# Fitting a minibinder to a GIY-YIG domain-containing protein

The surface this binder covers is a patchwork of helix, strand and loop on its target, a GIY-YIG domain-containing protein. Lysines and arginines give it much positive charge, and between them lie nonpolar side chains and exposed stretches of backbone. The binder is a helical miniprotein of 64 residues.

Target sequence: MKHYSVYILECADGSLYTGYAVDVAQRFALHCSGKGAKYTRSHKPVRIVYQEELSDKPAAMQREWAIKHLTRKEKQELIQRGGTDVGTAQFSKRS

Starting binder: DYDYVIRFLERRARRFRRRTSDEAEDRFVQFMYDLIEEGLSIREIRRRLREYLEEIGLEDIMDD

Structure prediction before any mutation:
């Protein structure tokens, strides 16, 4: 059984890219070589700033979608937390 | 082997891009990498990729 993770990359221009993969380090290397996604071909990725393991592929896809729809501020708050899975609305208010 | 698979998939992604949006291309590329990460052979990847493309009417992308 493969474990999927959702991740966020910081790009050289300061922008953030969200994706999912089984092997985040390998996927990061593909992004760096221009083979990962359209966005990272024109926005050079520099590091992985967030990684969170999910139970299966549908969960990772749903989490990726949710993170993509966050504001930049919300993504930065998520990154500061280190991807801790909390499951409560109180956490988001007390960051 | 790995590099060959990546180049094979990249060629198909370029064909896909010309016929769809950037968002659709990224979803297709993600699907291709999902197949690689499942540990499938190139033969199995080709079969799965054809099935995906047939569902959306773009199976001719697999040719050549």
């Amino acid at each position: 059984m493969k474990h999927y993770s959702v991740y966020i990359l910081e790009c050289a221009d300061g922008s953030l890219y969200t994706g999912y993969a089984v092997d985040v380090a390998q996927r990061f290397a593909l992004h760096c070589s221009g083979k990962g996604a359209k966005y990272t071909r024109s926005h050079k990725p520099v590091r992985i700033v967030y990684q969170e393991e999910l139970s299966d592929k549908p969960a990772a896809m749903q989490r990726e979608w949710a993170i993509k729809h966050l504001t930049r501020k919300e993504k930065q708050e998520l990154i500061q937390r280190g991807g801790t899975d909390v499951g409560t609305a109180q956490f988001s208010k007390r960051s | 082997d790995y590099d060959y698979v990546i180049r094979f998939l990249e060629r198909r992604a370029r064909r896909f891009r010309r016929r769809t949006s950037d968002e659709a291309e990224d979803r297709f590329v993600q699907f291709m990498y999902d197949l690689i990460e499942e540990g499938l052979s190139i033969r199995e990847i080709r079969r799965r990729l054809r099935e995906y493309l047939e569902e959306i009417g773009l199976e001719d992308i697999m040719d050549d």

Every structure and every effect on binding here is computed, and none is measured. Each round makes one or more replacements in the current lead, the best design up to that point.

## The acidic side chains of the binding face

Round 1. In the starting binder, Ile6 rests against target Leu30 and Lys35, and Glu10 forms a salt bridge with that lysine. Binder Asp34 engages target Tyr20 and Lys57, while Glu37 pairs with target Arg27 and hydrogen-bonds to the backbone of target Val22 and Asp23. What would you expect from methionine in place of Ile6, phenylalanine in place of Glu10, glycine in place of Asp34 and histidine in place of Glu37?

Result: Expect much weaker binding, with no reliable placement on the target. Removing three salt bridges and putting a flexible glycine in a helix could both hurt, but their effects cannot be separated.

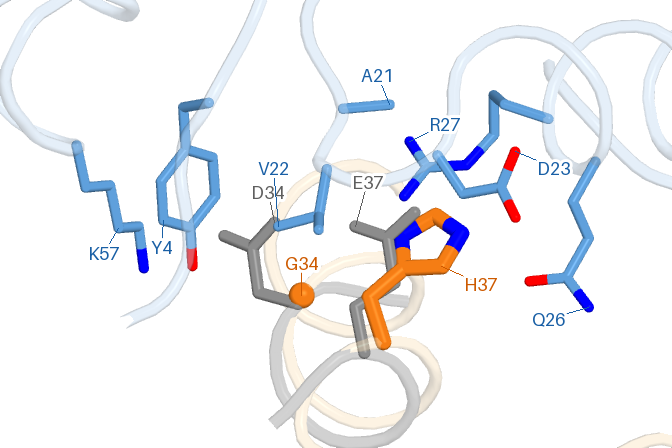
Histidine in place of Glu37 and glycine in place of Asp34, overlaid on the earlier pose near target Val22, Arg27 and Lys57, with old side chains gray, new ones orange and target residues blue. Throughout, dashed lines are the polar contacts of just the one model drawn; only those that persist from model to model count as bonds in the text.

Round 2. Binder Arg17 sits near a like charge, target Arg41, and Glu37 holds target Arg27 and the nearby backbone. Is binding enhanced by tyrosine in place of Arg17 and leucine in place of Glu37?

Result: No, predicted binding is greatly diminished, and the binder finds no convincing position. Leucine's side chain can form neither hydrogen bonds nor a salt bridge, which probably outweighs any relief from repulsion.

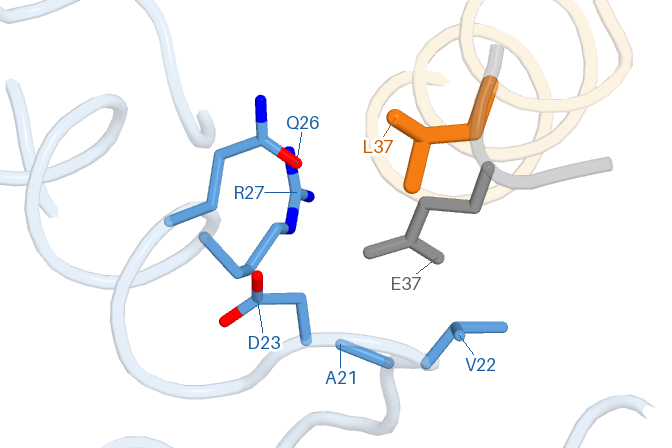
Leucine in place of Glu37, beside target Val22, Asp23 and Arg27.

Round 3. Binder Asp26 lies against target Ala37 and hydrogen-bonds to the backbone of target Lys38, while binder Glu38 only grazes target Lys2. Glu10 and Arg17 face target Lys35 and Arg41. With tyrosine in place of Glu10, aspartate in place of Arg17, tryptophan in place of Asp26 and methionine in place of Glu38, would the binder hold on more firmly?

Result: No, far less firmly in the prediction, which leaves the docking uncertain. A bulky ring where a small acid meets the backbone is one plausible cause among four. The starting design remains the current lead.

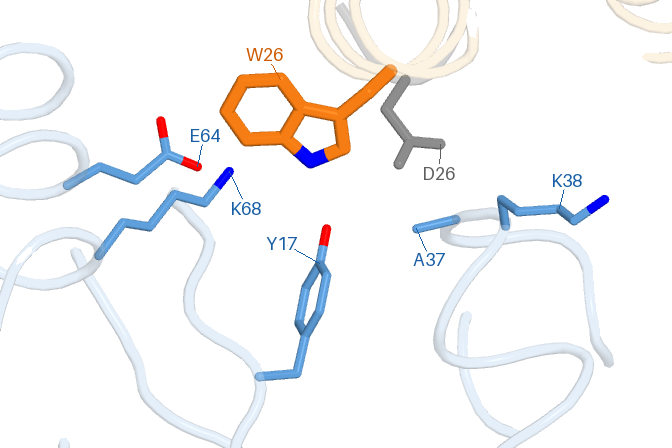
Tryptophan in place of Asp26, overlaid on the earlier pose near target Ala37 and Lys38.

Round 4. Binder Glu10, on the first helix, pairs its charge with target Lys35. What would you expect from histidine in place of Glu10, with nothing else changed?

Result: Expect stronger binding, probably. His10 lies against target Lys35 and hydrogen-bonds to its backbone. An exposed salt bridge competes with water and is often worth little, so a ring against the lysine may serve better. This variant becomes the current lead.

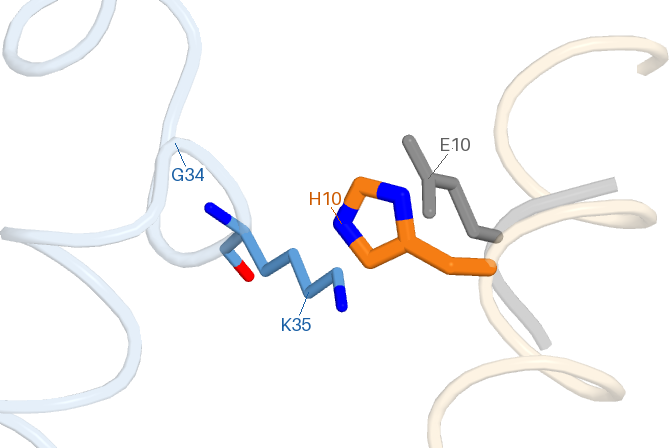
Histidine in place of Glu10, beside target Gly34 and Lys35.

## Around target Tyr20, Gln26 and Arg27

Round 5. Binder Tyr2 leans on target Gln26, and Glu37 still links target Arg27 with the backbone of Val22 and Asp23. Is binding enhanced by leucine in place of Tyr2 and phenylalanine in place of Glu37?

Result: No, it is predicted to fall sharply, and no dependable complex emerges. Histidine, leucine and phenylalanine at position 37 have now all appeared in large losses. That suggests the carboxylate matters, although each came with other replacements.

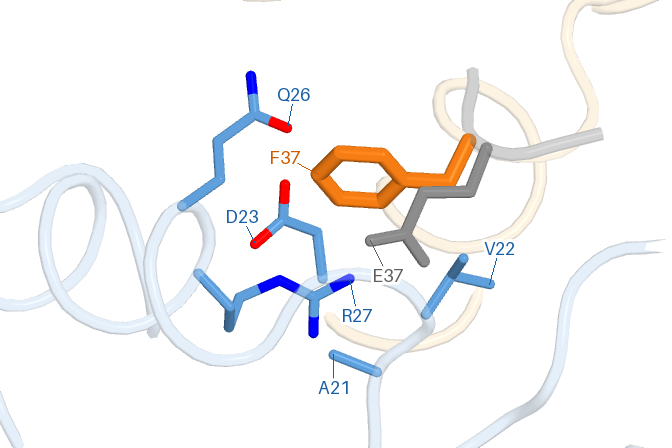
Phenylalanine in place of Glu37, beside target Val22, Asp23 and Arg27.

Round 6. Binder Asp22 touches target Lys38. Binder Gln30 lies against target Tyr20 and hydrogen-bonds to its backbone and to target Arg27. Given tyrosine in place of Asp22 and isoleucine in place of Gln30, would the binder grip more firmly?

Result: No, the modelled grip is far weaker, and its geometry is unsettled. Glutamine's amide can both donate and accept hydrogen bonds, whereas isoleucine's side chain does neither. That is a likely cause, though the new tyrosine may contribute.

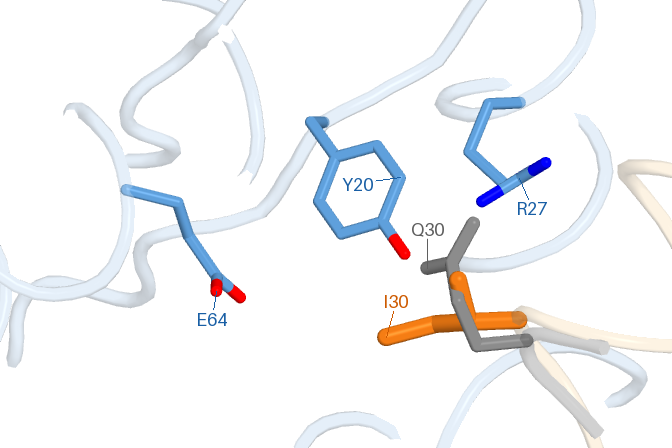
Isoleucine in place of Gln30, beside target Tyr20, Arg27 and Glu64.

## The first helix and the rim of the interface

Round 7. Binder Ile6 touches target Lys35, and Glu25 forms a salt bridge with target Arg41. Binder Thr20 and Arg48 make no lasting contact. What would you expect from leucine in place of Ile6, glutamine in place of Thr20, alanine in place of Glu25 and lysine in place of Arg48?

Result: Expect stronger binding, and all four replacements pass into the current lead. Yet Leu6 only brushes target Leu30, and the other three have no stable partner. Elsewhere, binder Asp34 gains a salt bridge with target Arg27, and binder Glu38 a hydrogen bond to target Tyr4.

Those gains may offset several costs. The bridge to target Arg41 is gone, His10 loses its backbone hydrogen bond, Asp34 loses packing against target Tyr20 and Lys57, and binder Arg14 nears the like charge of target Lys35. No single replacement can take the credit.

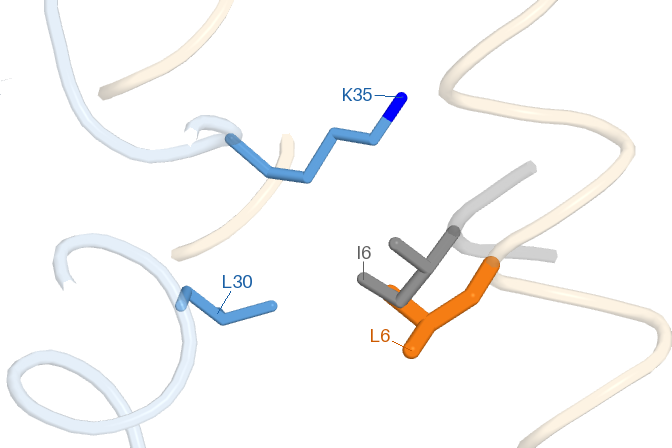
Leucine in place of Ile6, beside target Leu30 and Lys35.

Round 8. Neither binder Leu9, in the first helix, nor Asp63, near the chain's end, keeps any contact with the target. Is binding enhanced by valine in place of Leu9 and asparagine in place of Asp63?

Result: Yes, predicted binding is enhanced, and both are carried forward. The new residues do not engage the target either, so the contacts leave this gain unexplained.

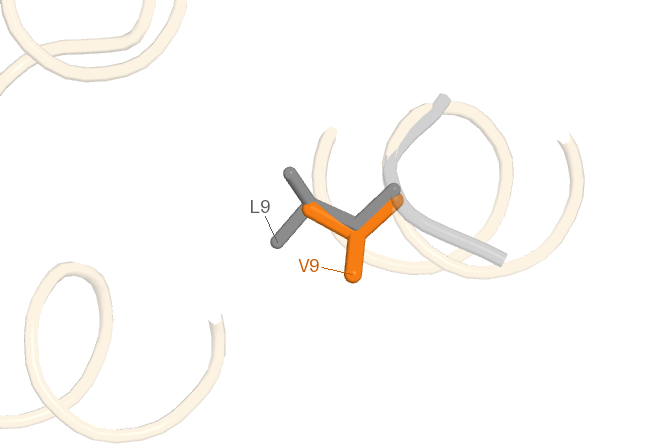
Valine in place of Leu9, with no target residue near enough to be drawn.

## The target's Lys35 loop

Round 9. Binder His10 rests on target Lys35, while Asp1, Leu40 and Ile56 have no regular partner on the target. With asparagine in place of Asp1, glutamate in place of His10, histidine in place of Leu40 and leucine in place of Ile56, would the binder hold on more firmly?

Result: No, less firmly, as modelled. Glu10 touches target Lys35 and restores the salt bridge, but binder Tyr33 loses its packing against target Arg27 and Lys35 and its hydrogen bond to the Lys35 backbone. The charge pair may come at the tyrosine's expense, though three other replacements cloud the comparison.

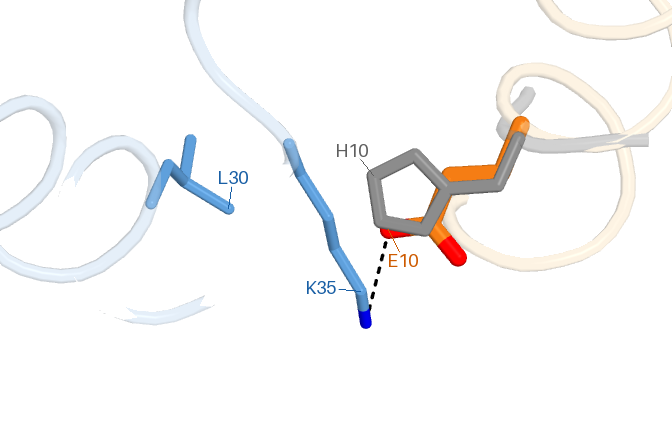
Glutamate in place of His10, beside target Leu30 and Lys35.

Round 10. Binder Tyr33, on the second helix, nestles among target Arg27, Leu30 and Lys35 and hydrogen-bonds to that lysine's backbone. What would you expect from alanine in place of Tyr33?

Result: Expect weaker binding, likely. Ala33 reaches only target Arg27. Binder Val29 now meets target Gly36, and Glu37 settles against target Gln26 and Arg27, while Glu38 loses its packing against target Tyr4. These shifts apparently cannot make up for a ring that spans the target's helix and loop.

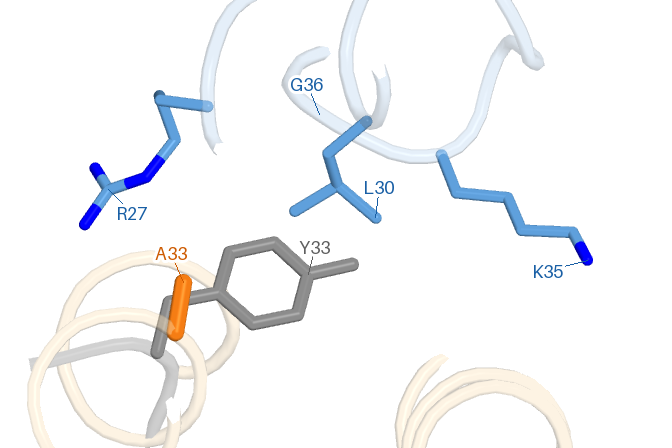
Alanine in place of Tyr33, among target Arg27, Leu30, Lys35 and Gly36.

## Where the second helix meets the target's backbone

Round 11. Binder Gln30 bonds to target Arg27 and the Tyr20 backbone, His10 touches target Lys35, and Asp1 and Glu55 make no lasting contact. Is binding enhanced by asparagine in place of Asp1, glutamate in place of both His10 and Gln30, and arginine in place of Glu55?

Result: No, computed binding is greatly diminished, with no trustworthy arrangement. The replacements at positions 1 and 10 also appear in the milder loss of round 9, so suspicion falls on Glu30 or Arg55. Glutamate has glutamine's shape but lacks its hydrogen-bond donor, which the target's backbone may need.

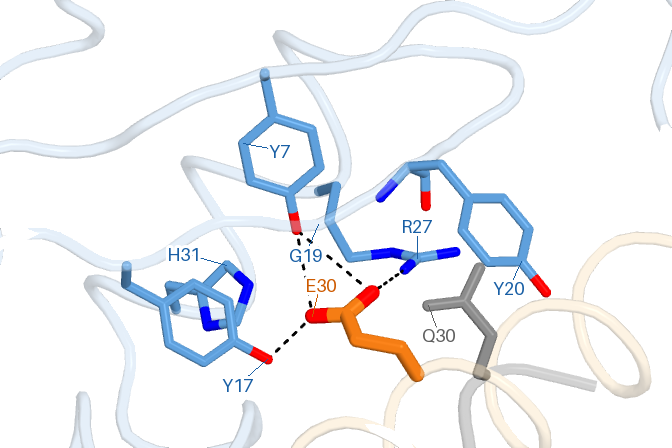
Glutamate in place of Gln30, near target Tyr20, Arg27 and His31.

Round 12. Binder Arg17 remains close to target Arg41, and Asp26 meets target Ala37 and the backbone of Lys38. Given tyrosine in place of Arg17 and leucine in place of Asp26, would the binder cling more firmly?

Result: No, far less firmly by prediction, and its position becomes doubtful. Leucine branches much as aspartate does but cannot accept a hydrogen bond through its side chain, which may explain the loss.

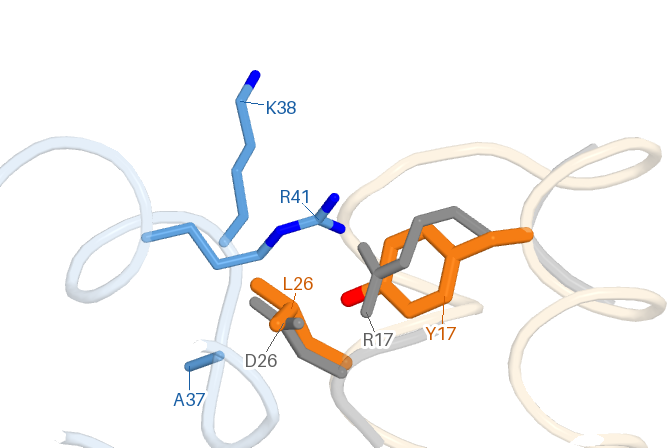
Leucine in place of Asp26 and tyrosine in place of Arg17, overlaid on the earlier pose near target Ala37, Lys38 and Arg41.

Round 13. Binder Tyr2 and Glu38 now touch and hydrogen-bond to target Gln26 and Tyr4, respectively. Arg17 faces target Arg41, and Gln30 joins target Tyr20 and Arg27. What would you expect from alanine in place of Tyr2, glutamine in place of Arg17, asparagine in place of Gln30 and leucine in place of Glu38?

Result: Expect much weaker binding, without a well-defined complex. Asparagine keeps the amide but is one carbon shorter and may not reach. Removing the polar groups at positions 2 and 38 could matter as much.

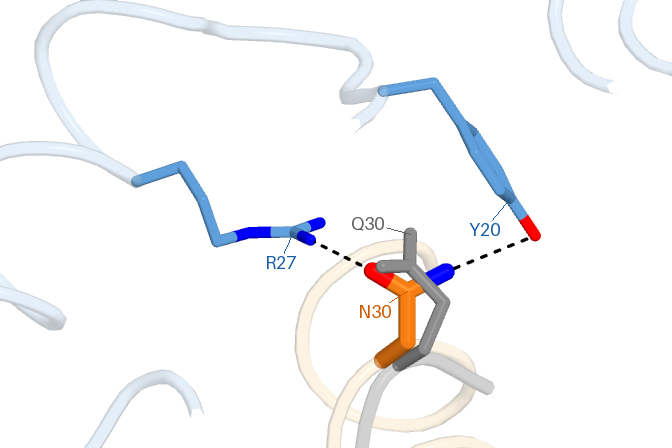
Asparagine in place of Gln30, beside target Tyr20 and Arg27.

Round 14. Consider just binder Gln30, at target Tyr20 and Arg27, and binder Glu38, at target Tyr4. Is binding enhanced by methionine in place of Gln30 and valine in place of Glu38?

Result: No, predicted binding drops steeply, and the binder cannot be placed with confidence. Methionine has the reach but no amide, which fits a need for both at position 30. Valine, nonpolar and poorly suited to helices, may add to the damage.

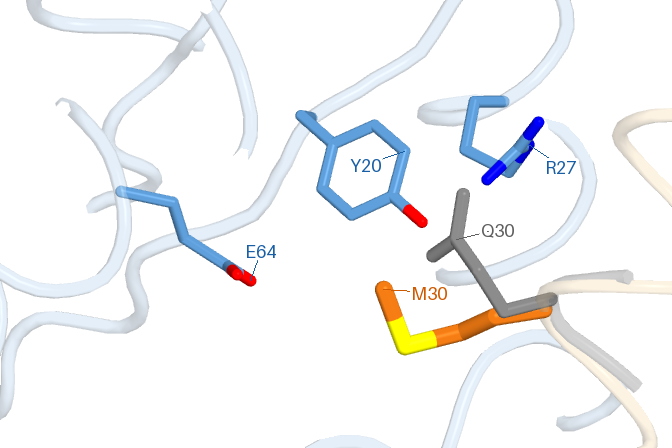
Methionine in place of Gln30, overlaid on the earlier pose near target Tyr20, Arg27 and Glu64.

Round 15. Return to binder Arg17, near target Arg41, and Asp26, bonded to the backbone of target Lys38. With tyrosine in place of Arg17 and a small alanine in place of Asp26, would the hold be firmer?

Result: No, it is computed to be far looser, again with no clear docking. Large, medium and small side chains at position 26 all accompany heavy losses, which points more to the missing aspartate than to crowding. Tyr17 also appears only in heavy losses, however, and may share the blame.

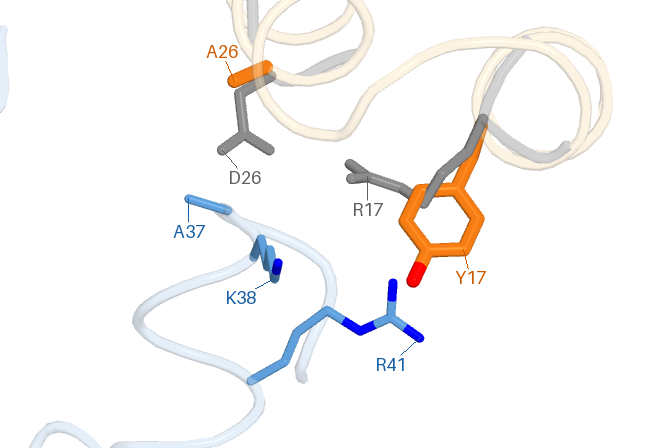
Tyrosine in place of Arg17 and alanine in place of Asp26, overlaid on the earlier pose near target Ala37, Lys38 and Arg41.

## Between target Leu30 and Gly36

Round 16. The current lead is still the design from round 8, with His10 lying against target Lys35. What would you expect from glutamate in place of His10 alone?

Result: Expect weaker binding, likely. Glu10 keeps the packing and adds a salt bridge, yet binder Tyr33 loses the same contacts with target Arg27 and Lys35 as in round 9. This time the effect traces to one replacement. Perhaps glutamate draws the lysine into a position that suits the tyrosine less well.

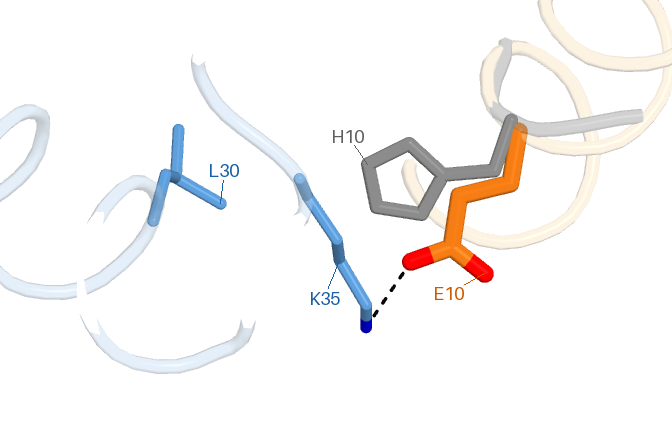
Glutamate in place of His10, with target Leu30 and Lys35.

Round 17. Binder Val29 skims target Lys35 and Gly36, His10 rests on that lysine, and Asp1 and Phe8 have no persistent contact. Is binding enhanced by asparagine in place of Asp1, tryptophan in place of Phe8, glutamate in place of His10 and leucine in place of Val29?

Result: No, it is diminished in the prediction. Leu29 touches the loop just as lightly, and Asn1 and Trp8 find no partner. Glu10 again bridges to target Lys35 while binder Tyr33 loses its packing there, making glutamate the likeliest cause.

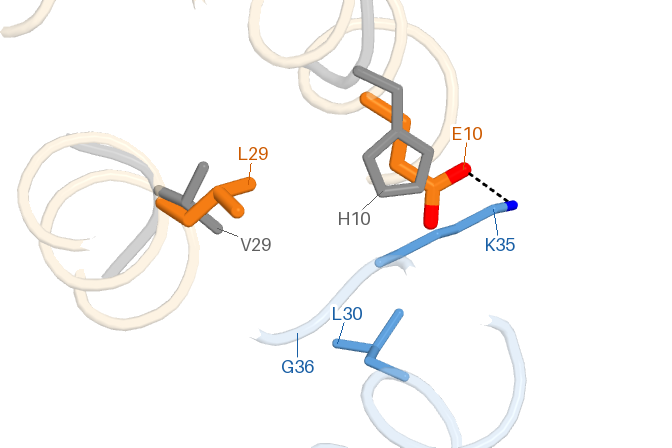
Glutamate in place of His10 and leucine in place of Val29, near target Leu30, Lys35 and Gly36.

Round 18. Binder Asp1 has no hold on the target, and Val29 only just reaches target Lys35 and Gly36. With serine in place of Asp1 and leucine in place of Val29, would the binder hold on more firmly?

Result: Yes, more firmly, as modelled, and this becomes the current lead. Ser1 makes no lasting contact and Leu29 still only skims the loop, but binder Leu6 now sits against target Leu30. A small adjustment between the helices may be responsible, though neither replacement is isolated. Notice that Leu29 also appears in round 17, so a losing combination need not condemn all its members.

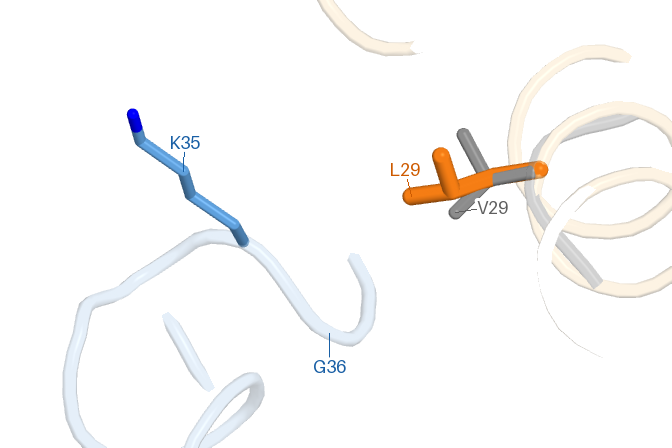
Leucine in place of Val29, beside target Lys35 and Gly36.

Round 19. Binder Leu29 brushes target Lys35 and Gly36, and Tyr33 spans target Arg27, Leu30 and Lys35, bonding to the lysine's backbone. What would you expect from valine in place of Leu29 and phenylalanine in place of Tyr33?

Result: Expect much weaker binding, with no reliable bound arrangement. Earlier leads tolerate Val29, so the missing tyrosine hydroxyl is a natural suspect. Yet alanine also lacks it and costs less in round 10, so that hydrogen bond alone does not explain the size of this drop.

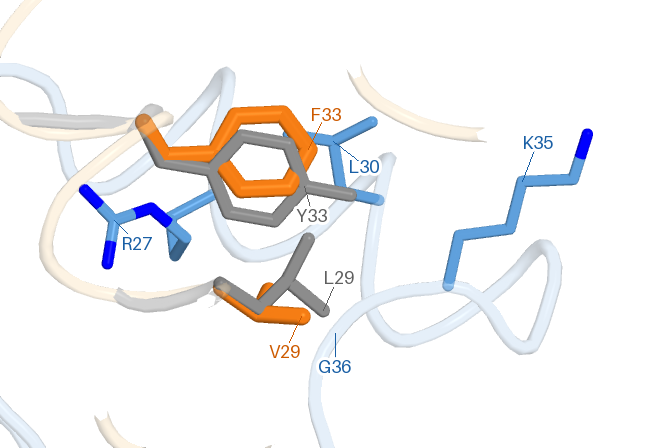
Phenylalanine in place of Tyr33 and valine in place of Leu29, overlaid on the earlier pose near target Arg27, Leu30, Lys35 and Gly36.

## The whole interface

The best design is the one from round 18. Its interface is modelled with confidence, and it is predicted to bind far better than the start. It carries forward Ser1, Leu6, Val9, His10, Gln20, Ala25, Leu29, Lys48 and Asn63.

Final binder: SYDYVLRFVHRRARRFRRRQSDEAADRFLQFMYDLIEEGLSIREIRRKLREYLEEIGLEDIMND

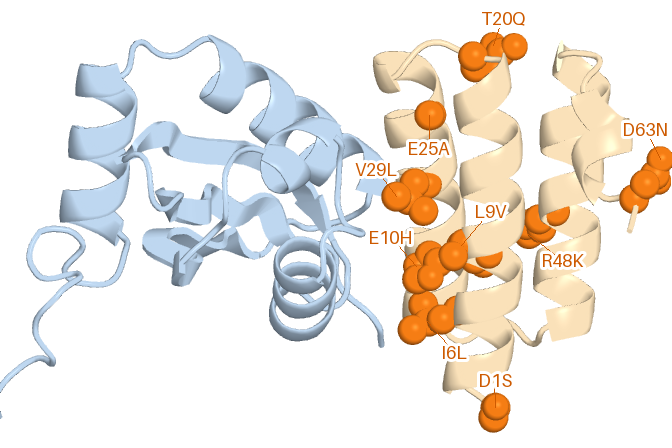
The final complex, with the target pale blue, the binder pale orange and the side chains that differ from the start as orange spheres.

What, then, does this target want? The predictions favor a polar second helix that meets both its positive charges and its exposed backbone. Binder Asp26 bonds to the backbone of target Lys38, and Gln30 extends an amide to target Tyr20 and Arg27. Binder Asp34 pairs with target Arg27 and Lys57, and Glu37 joins that arginine to the backbone of target Val22 and Asp23. At the edges, binder Tyr2, Asp22 and Glu38 meet target Gln26, Lys38 and Tyr4, respectively. These positions change only in combinations, so their individual worth is inferred.

Single replacements give firmer support to tyrosine at binder position 33 and to histidine over glutamate at 10, both lying against target Lys35. Leucines at 6 and 29 belong to favored combinations, and the salt bridge from position 25 appears dispensable.

The predictions argue against trading the polar side chains at binder positions 26, 30 and 37 for hydrophobic ones, and against assuming that a near relative can stand in for Gln30 or Tyr33. They also disfavor a salt bridge from position 10 to target Lys35, which comes at the cost of the tyrosine's contacts.